The target was the head GIN domain of a putative auto-transporter adhesin from Flavobacterium.

Target sequence: MRKLFIISFFILANVISAQVTKNLGDFTKVTAFDKISVQLIKIDSTENKIEISGDLANEVEIITIKNELKIRMSLSKALKGNDIVAKVYFKNLEALEANEGSYISCDSVLSATNFNLIAKEGSQIKVNISSKKISVKSMQGSVIKLEGTTQNLEAILNTAGALQAKNCTTSQATVSITAGGDADFTATDYVDAKVKAGGTITIYGNPKQVDEKTILGGSIIISKR

Starting minibinder: DKMEKRLNATIKRVEKLQKYLENKPYISEKKEEELVDLEEEMRKYVKKLDKAKGDPKKYEKILRKFVYTFKEYKELALKN

The predicted pose of the binder on its target:
């Protein structure tokens, strides 16, 4: 047992080594492209940084403009970031955007007054957020997995976008789906739910009031759990 | 083929201009934003071209848009 644990630790240490490390300026938004996986790591007082591993790590471009950190492949390697892992060490975040099959995750709780999440083109975001407002856009086959607490949840889904937020509790929610999609969440007070041209909204938490509208098919399910 | 050679040659020119811009002592925030926007547009066309390889007529149409966007990028990159 002790020898197997030592071997496993030794293997894990080799996998953690980054091929590229860069110090970063200030940013409050992270945007990923080209199938790149981003792991967000909260820090308190040290410098923001990025650690990149994977076969094409030297082909990753890192751009900071207007407090937005963009992580993408070089033009010649577009969409070839599927083996890239970028560990982003950050102090403050208020927005995340995943594009082009990319993946953004954070294991710690993200805190801000307003937090914005955008997932496009088959991408995925998985986060736990504590805020006054969360805004969500999920489209083109993307998935946002959201946990935490907020006072106001605003979500717009289209083109088979998904929001998995059963473990996200809000006081008020405004959720709309156009052209297919699937949303679930927990609300305590008020929900405005709209589905146009297919899709499903599932509402947990027995909110005091639900306004619902369905046009050209779709479902709004108010769960008794 | 001819269109793929033009694509690859244009990509090399984009990368050369990116290196040129890295060595400039000053670029305004507005100019940097415009350059980044044009780079993102070019990247979108390159991704569409990969999907269009089986349709030469569609491929040529997208390649013309890519080359036009490159000309705008080059002009802006070289402007003082």
């Amino acid at each position: 047992m002790r020898k197997l644990f030592i071997i496993s630790f030794f293997i894990l240490a080799n996998v953690i080594s980054a091929q590229v490390t860069k110090n970063l300026g200030d940013f409050t938004k992270v945007t990923a492209f080209d199938k790149i996986s981003v792991q967000l790591i909260k820090i308190d007082s040290t410098e923001n940084k990025i650690e990149i591993s994977g076969d094409l790590a030297n082909e990753v471009e890192i751009i900071t403009i207007k407090n937005e950190l963009k992580i993408r492949m070089s033009l010649s390697k577009a969409l070839k970031g599927n083996d890239i892992v970028a560990k982003v060490y950050f102090k403050n975040l208020e927005a995340l955007e995943a594009n082009e099959g990319s993946y953004i995750s954070c294991d710690s709780v993200l805190s801000a007054t307003n937090f914005n999440l955008i997932a496009k083109e088959g991408s995925q975001i998985k986060v736990n957020i504590s805020s006054k407002k969360i805004s969500v856009k999920s489209m083109q086959g993307s998935v946002i997995k959201l946990e935490g607490t907020t006072q106001n949840l605003e979500a717009i889904l289209n083109t088979a976008g998904a929001l998995q937020a059963k473990n996200c509790t809000t006081s008020q929610a405004t959720v709309s789906i156009t052209a297919g999609g699937d949303a679930d969440f927990t609300a305590t007070d008020y929900v405005d739910a709209k589905v146009k041209a297919g899709g499903t909204i599932t509402i947990y938490g027995n909110p005091k009031q639900v306004d619902e509208k369905t046009i050209l098919g779709g479902s709004i399910i108010i769960s008794k759990r | 083929d001819k269109m793929e050679k033009r694509l690859n040659a244009t990509i090399k020119r984009v990368e050369k201009l990116q290196k040129y811009l890295e060595n400039k002592p000053y670029i305004s925030e507005k100019k940097e934003e415009e350059l980044v926007d044009l780079e993102e547009e070019m990247r979108k066309y390159v991704k569409k071209l990969d999907k269009a390889k089986g349709d030469p007529k569609k491929y040529e149409k997208i390649l013309r848009k890519f080359v036009y966007t490159f000309k705008e990028y080059k002009e802006l990159a070289l402007k003082n």

All structures and effects on binding were computed with a model, not measured.

## Round 1: Lys44Met

We began with Lys44Met, on the binder's second helix, where the lysine had no lasting contact with the target. Predicted affinity was essentially unaltered. Methionine found no partner either, which probably explains why losing the charge mattered so little. The starting design remained our baseline, the best design so far.

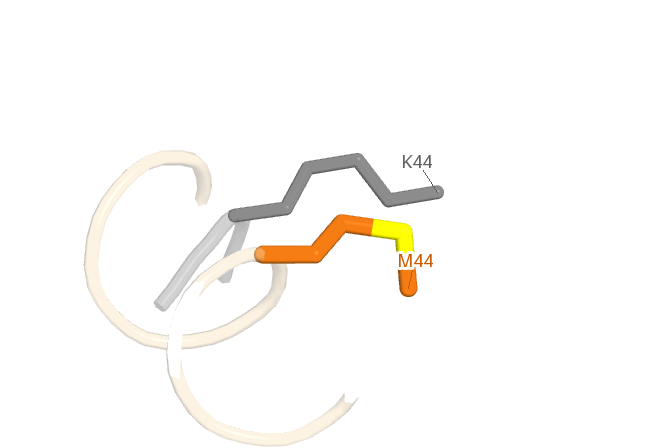
Lys44Met, with no target residue near enough to draw; close-ups show the old side chain in gray, the new in orange and target residues in blue. Each close-up shows one of several predicted models, with close polar atoms joined by dashes; some don't hold up in repeat predictions, and the text doesn't count them.

## Round 2: Glu32Leu

Earlier on that helix, Glu32 rested against the target's Ile65, and here it became leucine. Against the baseline, the variant lost on predicted affinity and was dropped. Leucine still touched Ile65, and you might have expected two hydrophobic side chains to suit each other. The contacts did not explain the loss.

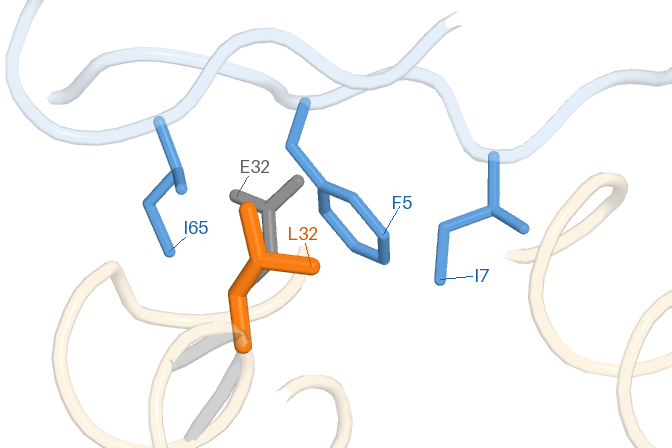
Glu32Leu with target Phe5, Ile7 and Ile65, the old binder overlaid on the new pose.

## Round 3: Arg43Asp

Arg43Asp reversed the charge of a busy residue in the middle of helix 2. The arginine formed a salt bridge with target Asp34, hydrogen-bonded to the Met73 backbone, and leaned on Leu75 and the like-charged Arg72. Modelled binding was far worse than the baseline's, so we kept the arginine. The variant could not be placed reliably on the target. Plausibly, a short acidic side chain gave up those contacts while repelling Asp34.

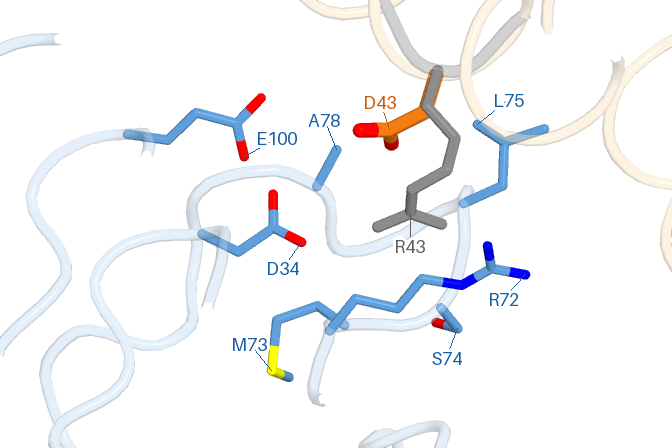
Arg43Asp overlaid on the earlier pose, with target residues including Asp34, Arg72, Met73 and Leu75.

## Round 4: Glu33Lys

Next came Glu33Lys. This helix 2 glutamate lay against target Ile65 and Lys66, forming a salt bridge with the latter. The variant's predicted binding trailed the baseline's, and it was set aside. Lysine kept both neighbours, but a positive charge was probably unwelcome beside Lys66.

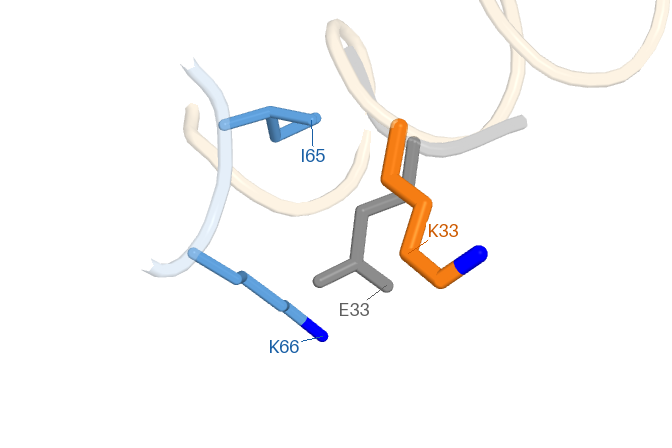
Glu33Lys with target Ile65 and Lys66.

## Round 5: Glu33Arg

Glu33Arg replaced the same partner of target Ile65 and Lys66. Our model estimated that it diminished binding sharply, so Glu33 stayed. Arginine touched both residues and brought its charge close to that of Lys66, strengthening the case for repulsion.

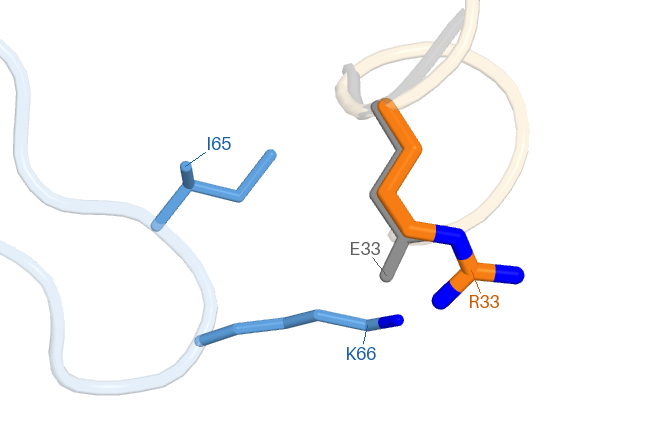
Glu33Arg with target Ile65 and Lys66, the old binder overlaid on the new pose.

## Round 6: Glu32Pro

With Glu32Pro we returned to the glutamate resting on target Ile65. Predicted affinity was severely compromised, and the baseline stood. No trustworthy bound arrangement emerged. Proline lacks a backbone amide hydrogen and restricts the chain's geometry, so it may have distorted this part of helix 2.

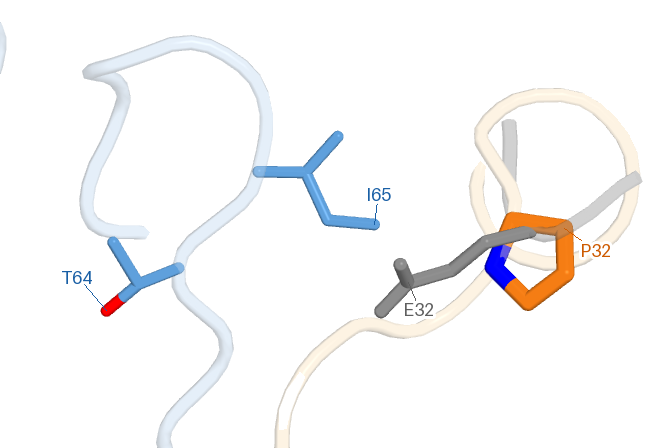
Glu32Pro with target Thr64 and Ile65.

## Round 7: Lys47Ile

Farther along helix 2 came Lys47Ile. The lysine formed salt bridges with target Asp34 and Glu100, and lay against Ala78, Leu79 and Glu100. The variant roughly tied with the baseline on predicted affinity and was not adopted. Isoleucine retained only the packing against Leu79 and Glu100. Either the salt bridges were worth little, or hydrophobic contact made up for them.

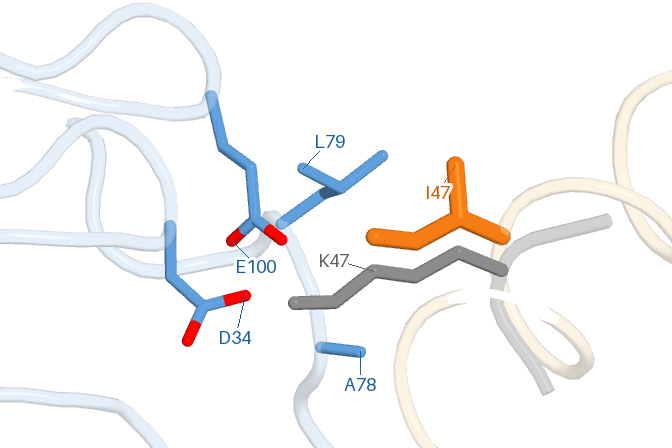
Lys47Ile with target Asp34, Ala78, Leu79 and Glu100.

## Round 8: Glu32Asp

Glu32Asp shortened the side chain touching target Ile65 by one carbon. Modelled binding was about equal to the baseline's, and glutamate stayed. Aspartate held on to Ile65 and also met the target's Arg2, adding packing, a salt bridge and a hydrogen bond to its backbone. Those additions brought no clear benefit, though the tie suggested that this position was comfortable with an acid.

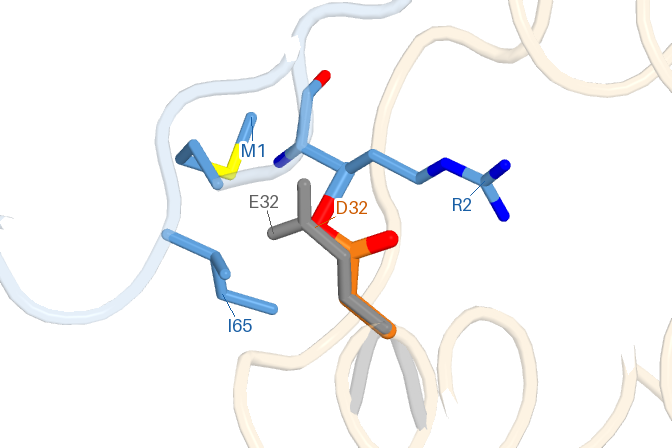
Glu32Asp with target Met1, Arg2 and Ile65, the old binder overlaid on the new pose.

## Round 9: Glu29Arg

Glu29Arg reversed a charge near the start of helix 2, where the glutamate only grazed target Ile65 and Lys66. Predicted binding resembled that of the baseline, which we retained. Arginine made no persistent contact, so this position was probably too peripheral for its charge to matter.

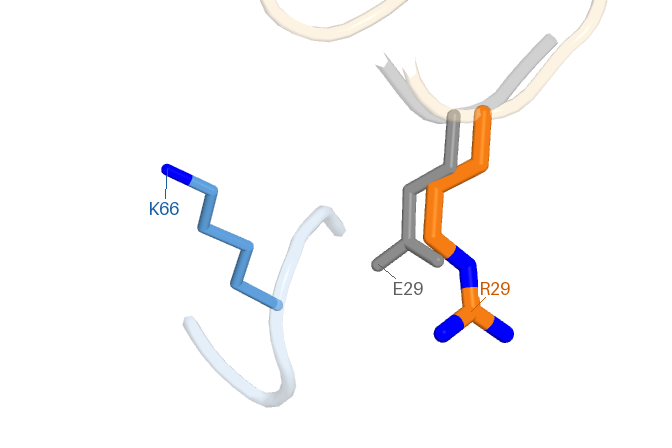
Glu29Arg with target Lys66.

## Round 10: Arg43Met

Arg43Met put a long, nonpolar side chain where arginine had engaged target Asp34, Arg72, Met73 and Leu75. Our model estimated that this weakened binding, and it was not kept. Methionine settled against Leu75 and Ala78 with no polar bonds, while the binder's Val46 lost touch with Leu75. Hydrophobic packing alone was apparently insufficient here.

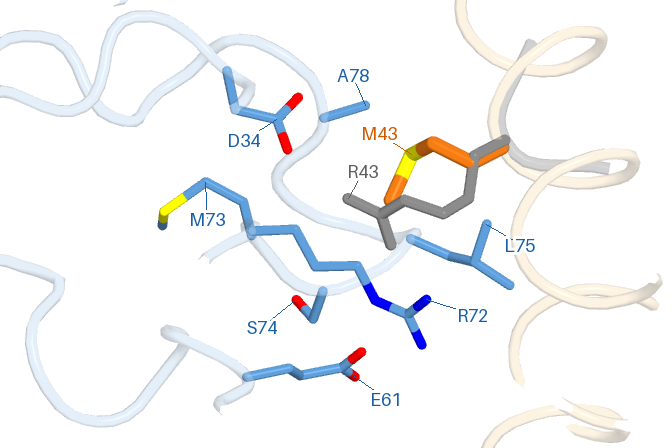
Arg43Met with target residues including Asp34, Arg72, Leu75 and Ala78.

## Round 11: Arg43His

Then came Arg43His, again replacing the arginine that paired with target Asp34 and touched Arg72, Met73 and Leu75. Predicted affinity improved, and this became the new baseline.

Histidine hydrogen-bonded to Arg72 and nestled against Arg72, Ser74 and Leu75. Elsewhere, binder Glu40 gained packing against target Lys70, and binder Met42 against Leu75. The likely advantage was that a mostly neutral ring avoided repelling Arg72 while still offering hydrogen bonds, which methionine could not make here.

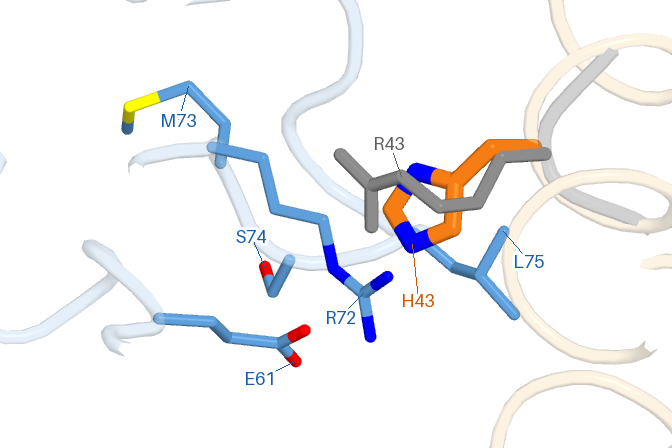
Arg43His with target residues including Arg72, Ser74 and Leu75, the old binder overlaid on the new pose.

## Round 12: Glu33Val

On the His43 baseline, Glu33Val removed the acid that touched target Ile65 and paired with Lys66. The two designs were about level on predicted affinity, so Glu33 remained. Valine touched both residues without a salt bridge, and binder Met42 slipped off target Leu75. The bridge thus looked dispensable, suggesting that lysine and arginine had suffered mainly for their positive charge.

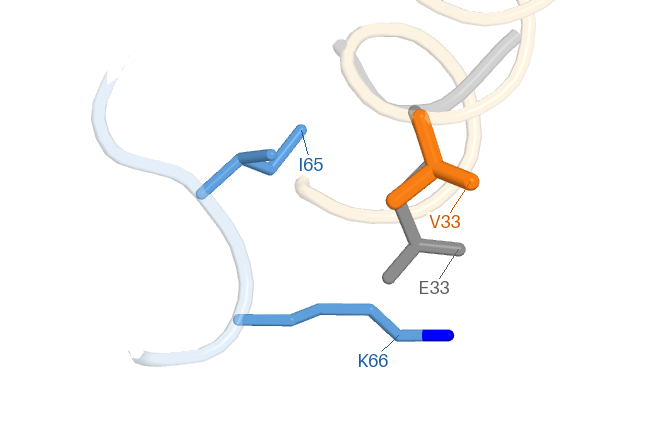
Glu33Val with target Ile65 and Lys66.

## Round 13: Lys48Arg

Lys48Arg exchanged one basic residue for another at a helix 2 position with no regular target partner. Modelled binding was much the same, and the baseline held. Arginine also stayed clear of the target, so it presumably had little opportunity to matter.

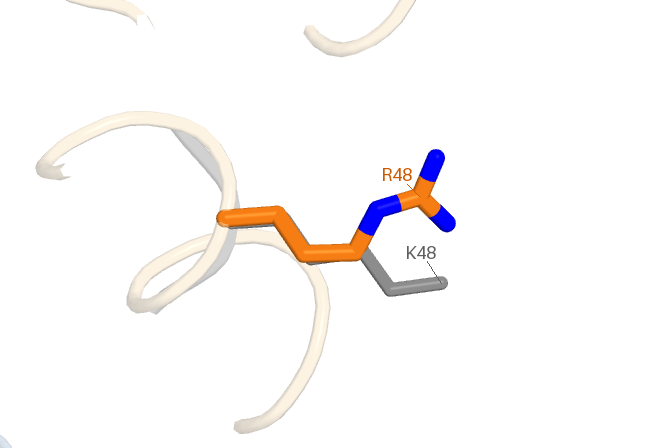
Lys48Arg, with no target residue near enough to draw.

## Round 14: Lys47His

Lys47His replaced the lysine that bridged target Asp34 and Glu100 and touched Ala78 and Leu79. The variant's predicted binding surpassed the baseline's, and it took over as baseline, carrying both histidines.

His47 hydrogen-bonded to Asp34 and the Ala78 backbone, and fitted against Asp34, Lys35, Leu79 and Glu100. The binder also shifted on the target. Its His43 traded a hydrogen bond with Arg72 for one with Asp34 and left Ser74, while its Val46 left Leu75. Binder Glu15 gained a hydrogen bond to the target's Ser76 backbone, and binder Glu40 reached target Phe33.

Since isoleucine had only tied, albeit on the earlier baseline, removing the charge was probably not the whole story. The ring's hydrogen bonds and the adjusted pose may both have contributed.

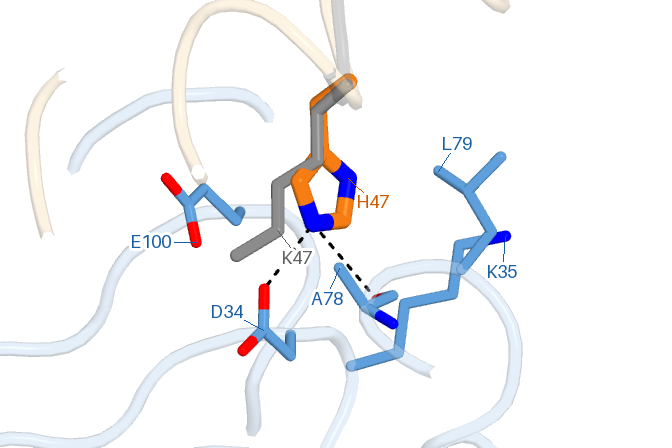
Lys47His with target Asp34, Lys35, Ala78, Leu79 and Glu100, the old binder overlaid on the new pose.

## Round 15: Val36Leu

Val36Leu enlarged a hydrophobic helix 2 residue that sat against target Ile65. Our model estimated little change in binding, and valine stayed. Leucine reached Ile63 as well as Ile65, but the extra contact apparently added little.

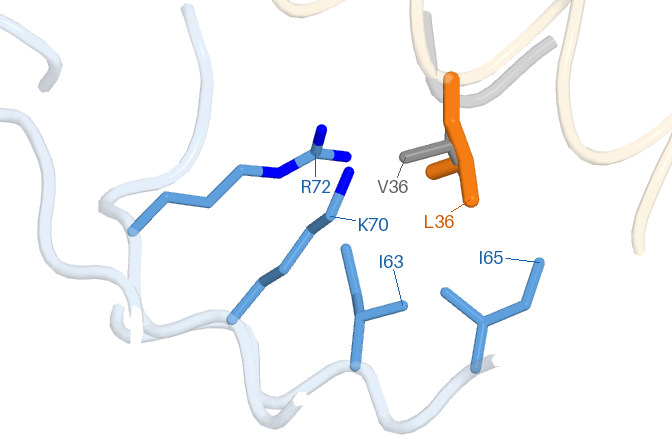
Val36Leu with target Ile63, Ile65, Lys70 and Arg72.

## What the predictions favored

The best design overall was Arg43His/Lys47His. Its predicted binding was far better than that of the starting design, and its interface was modelled with confidence.

Final sequence: DKMEKRLNATIKRVEKLQKYLENKPYISEKKEEELVDLEEEMHKYVHKLDKAKGDPKKYEKILRKFVYTFKEYKELALKN

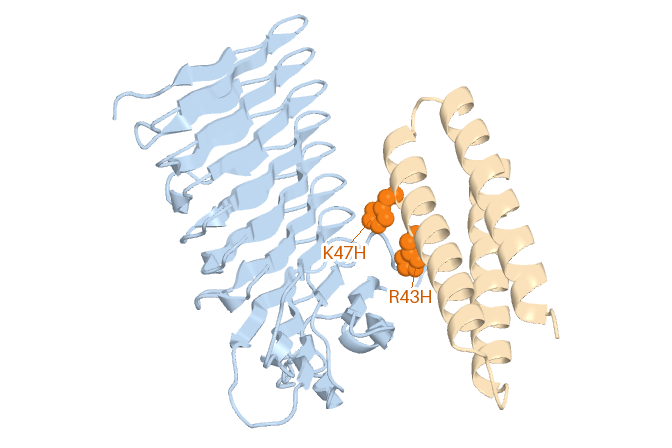
The final complex, with the target pale blue, the binder pale orange and the side chains that differ from the start as orange spheres.

So what did this target want? Above all, the predictions favored compact side chains able both to pack and to hydrogen-bond at binder positions 43 and 47. The two histidines shared target Asp34, with His43 also touching Arg72 and Leu75, and His47 bonding to the Ala78 backbone. At 43, methionine and especially aspartate were the choices to avoid.

Around that pair, the binder's hydrophobic Ile11, Val14 and Met42 covered target Leu75, while its Val46 and Asp50 met Leu79. Binder Glu15 hydrogen-bonded to Ser76, and the acidic Glu39 and Glu40 paired with target Arg72 and Lys70. None of these binder positions was varied, so their importance was inferred from the modelled contacts alone.

Near target Ile65 and Lys66, the predictions favored an acid at binder position 32 over leucine and especially proline. They accepted glutamate or valine at 33 but penalized positive charge there, and accepted valine or leucine at 36. The substitutions at 29, 44 and 48, whose side chains made little or no contact with the target, left predicted binding about where it was.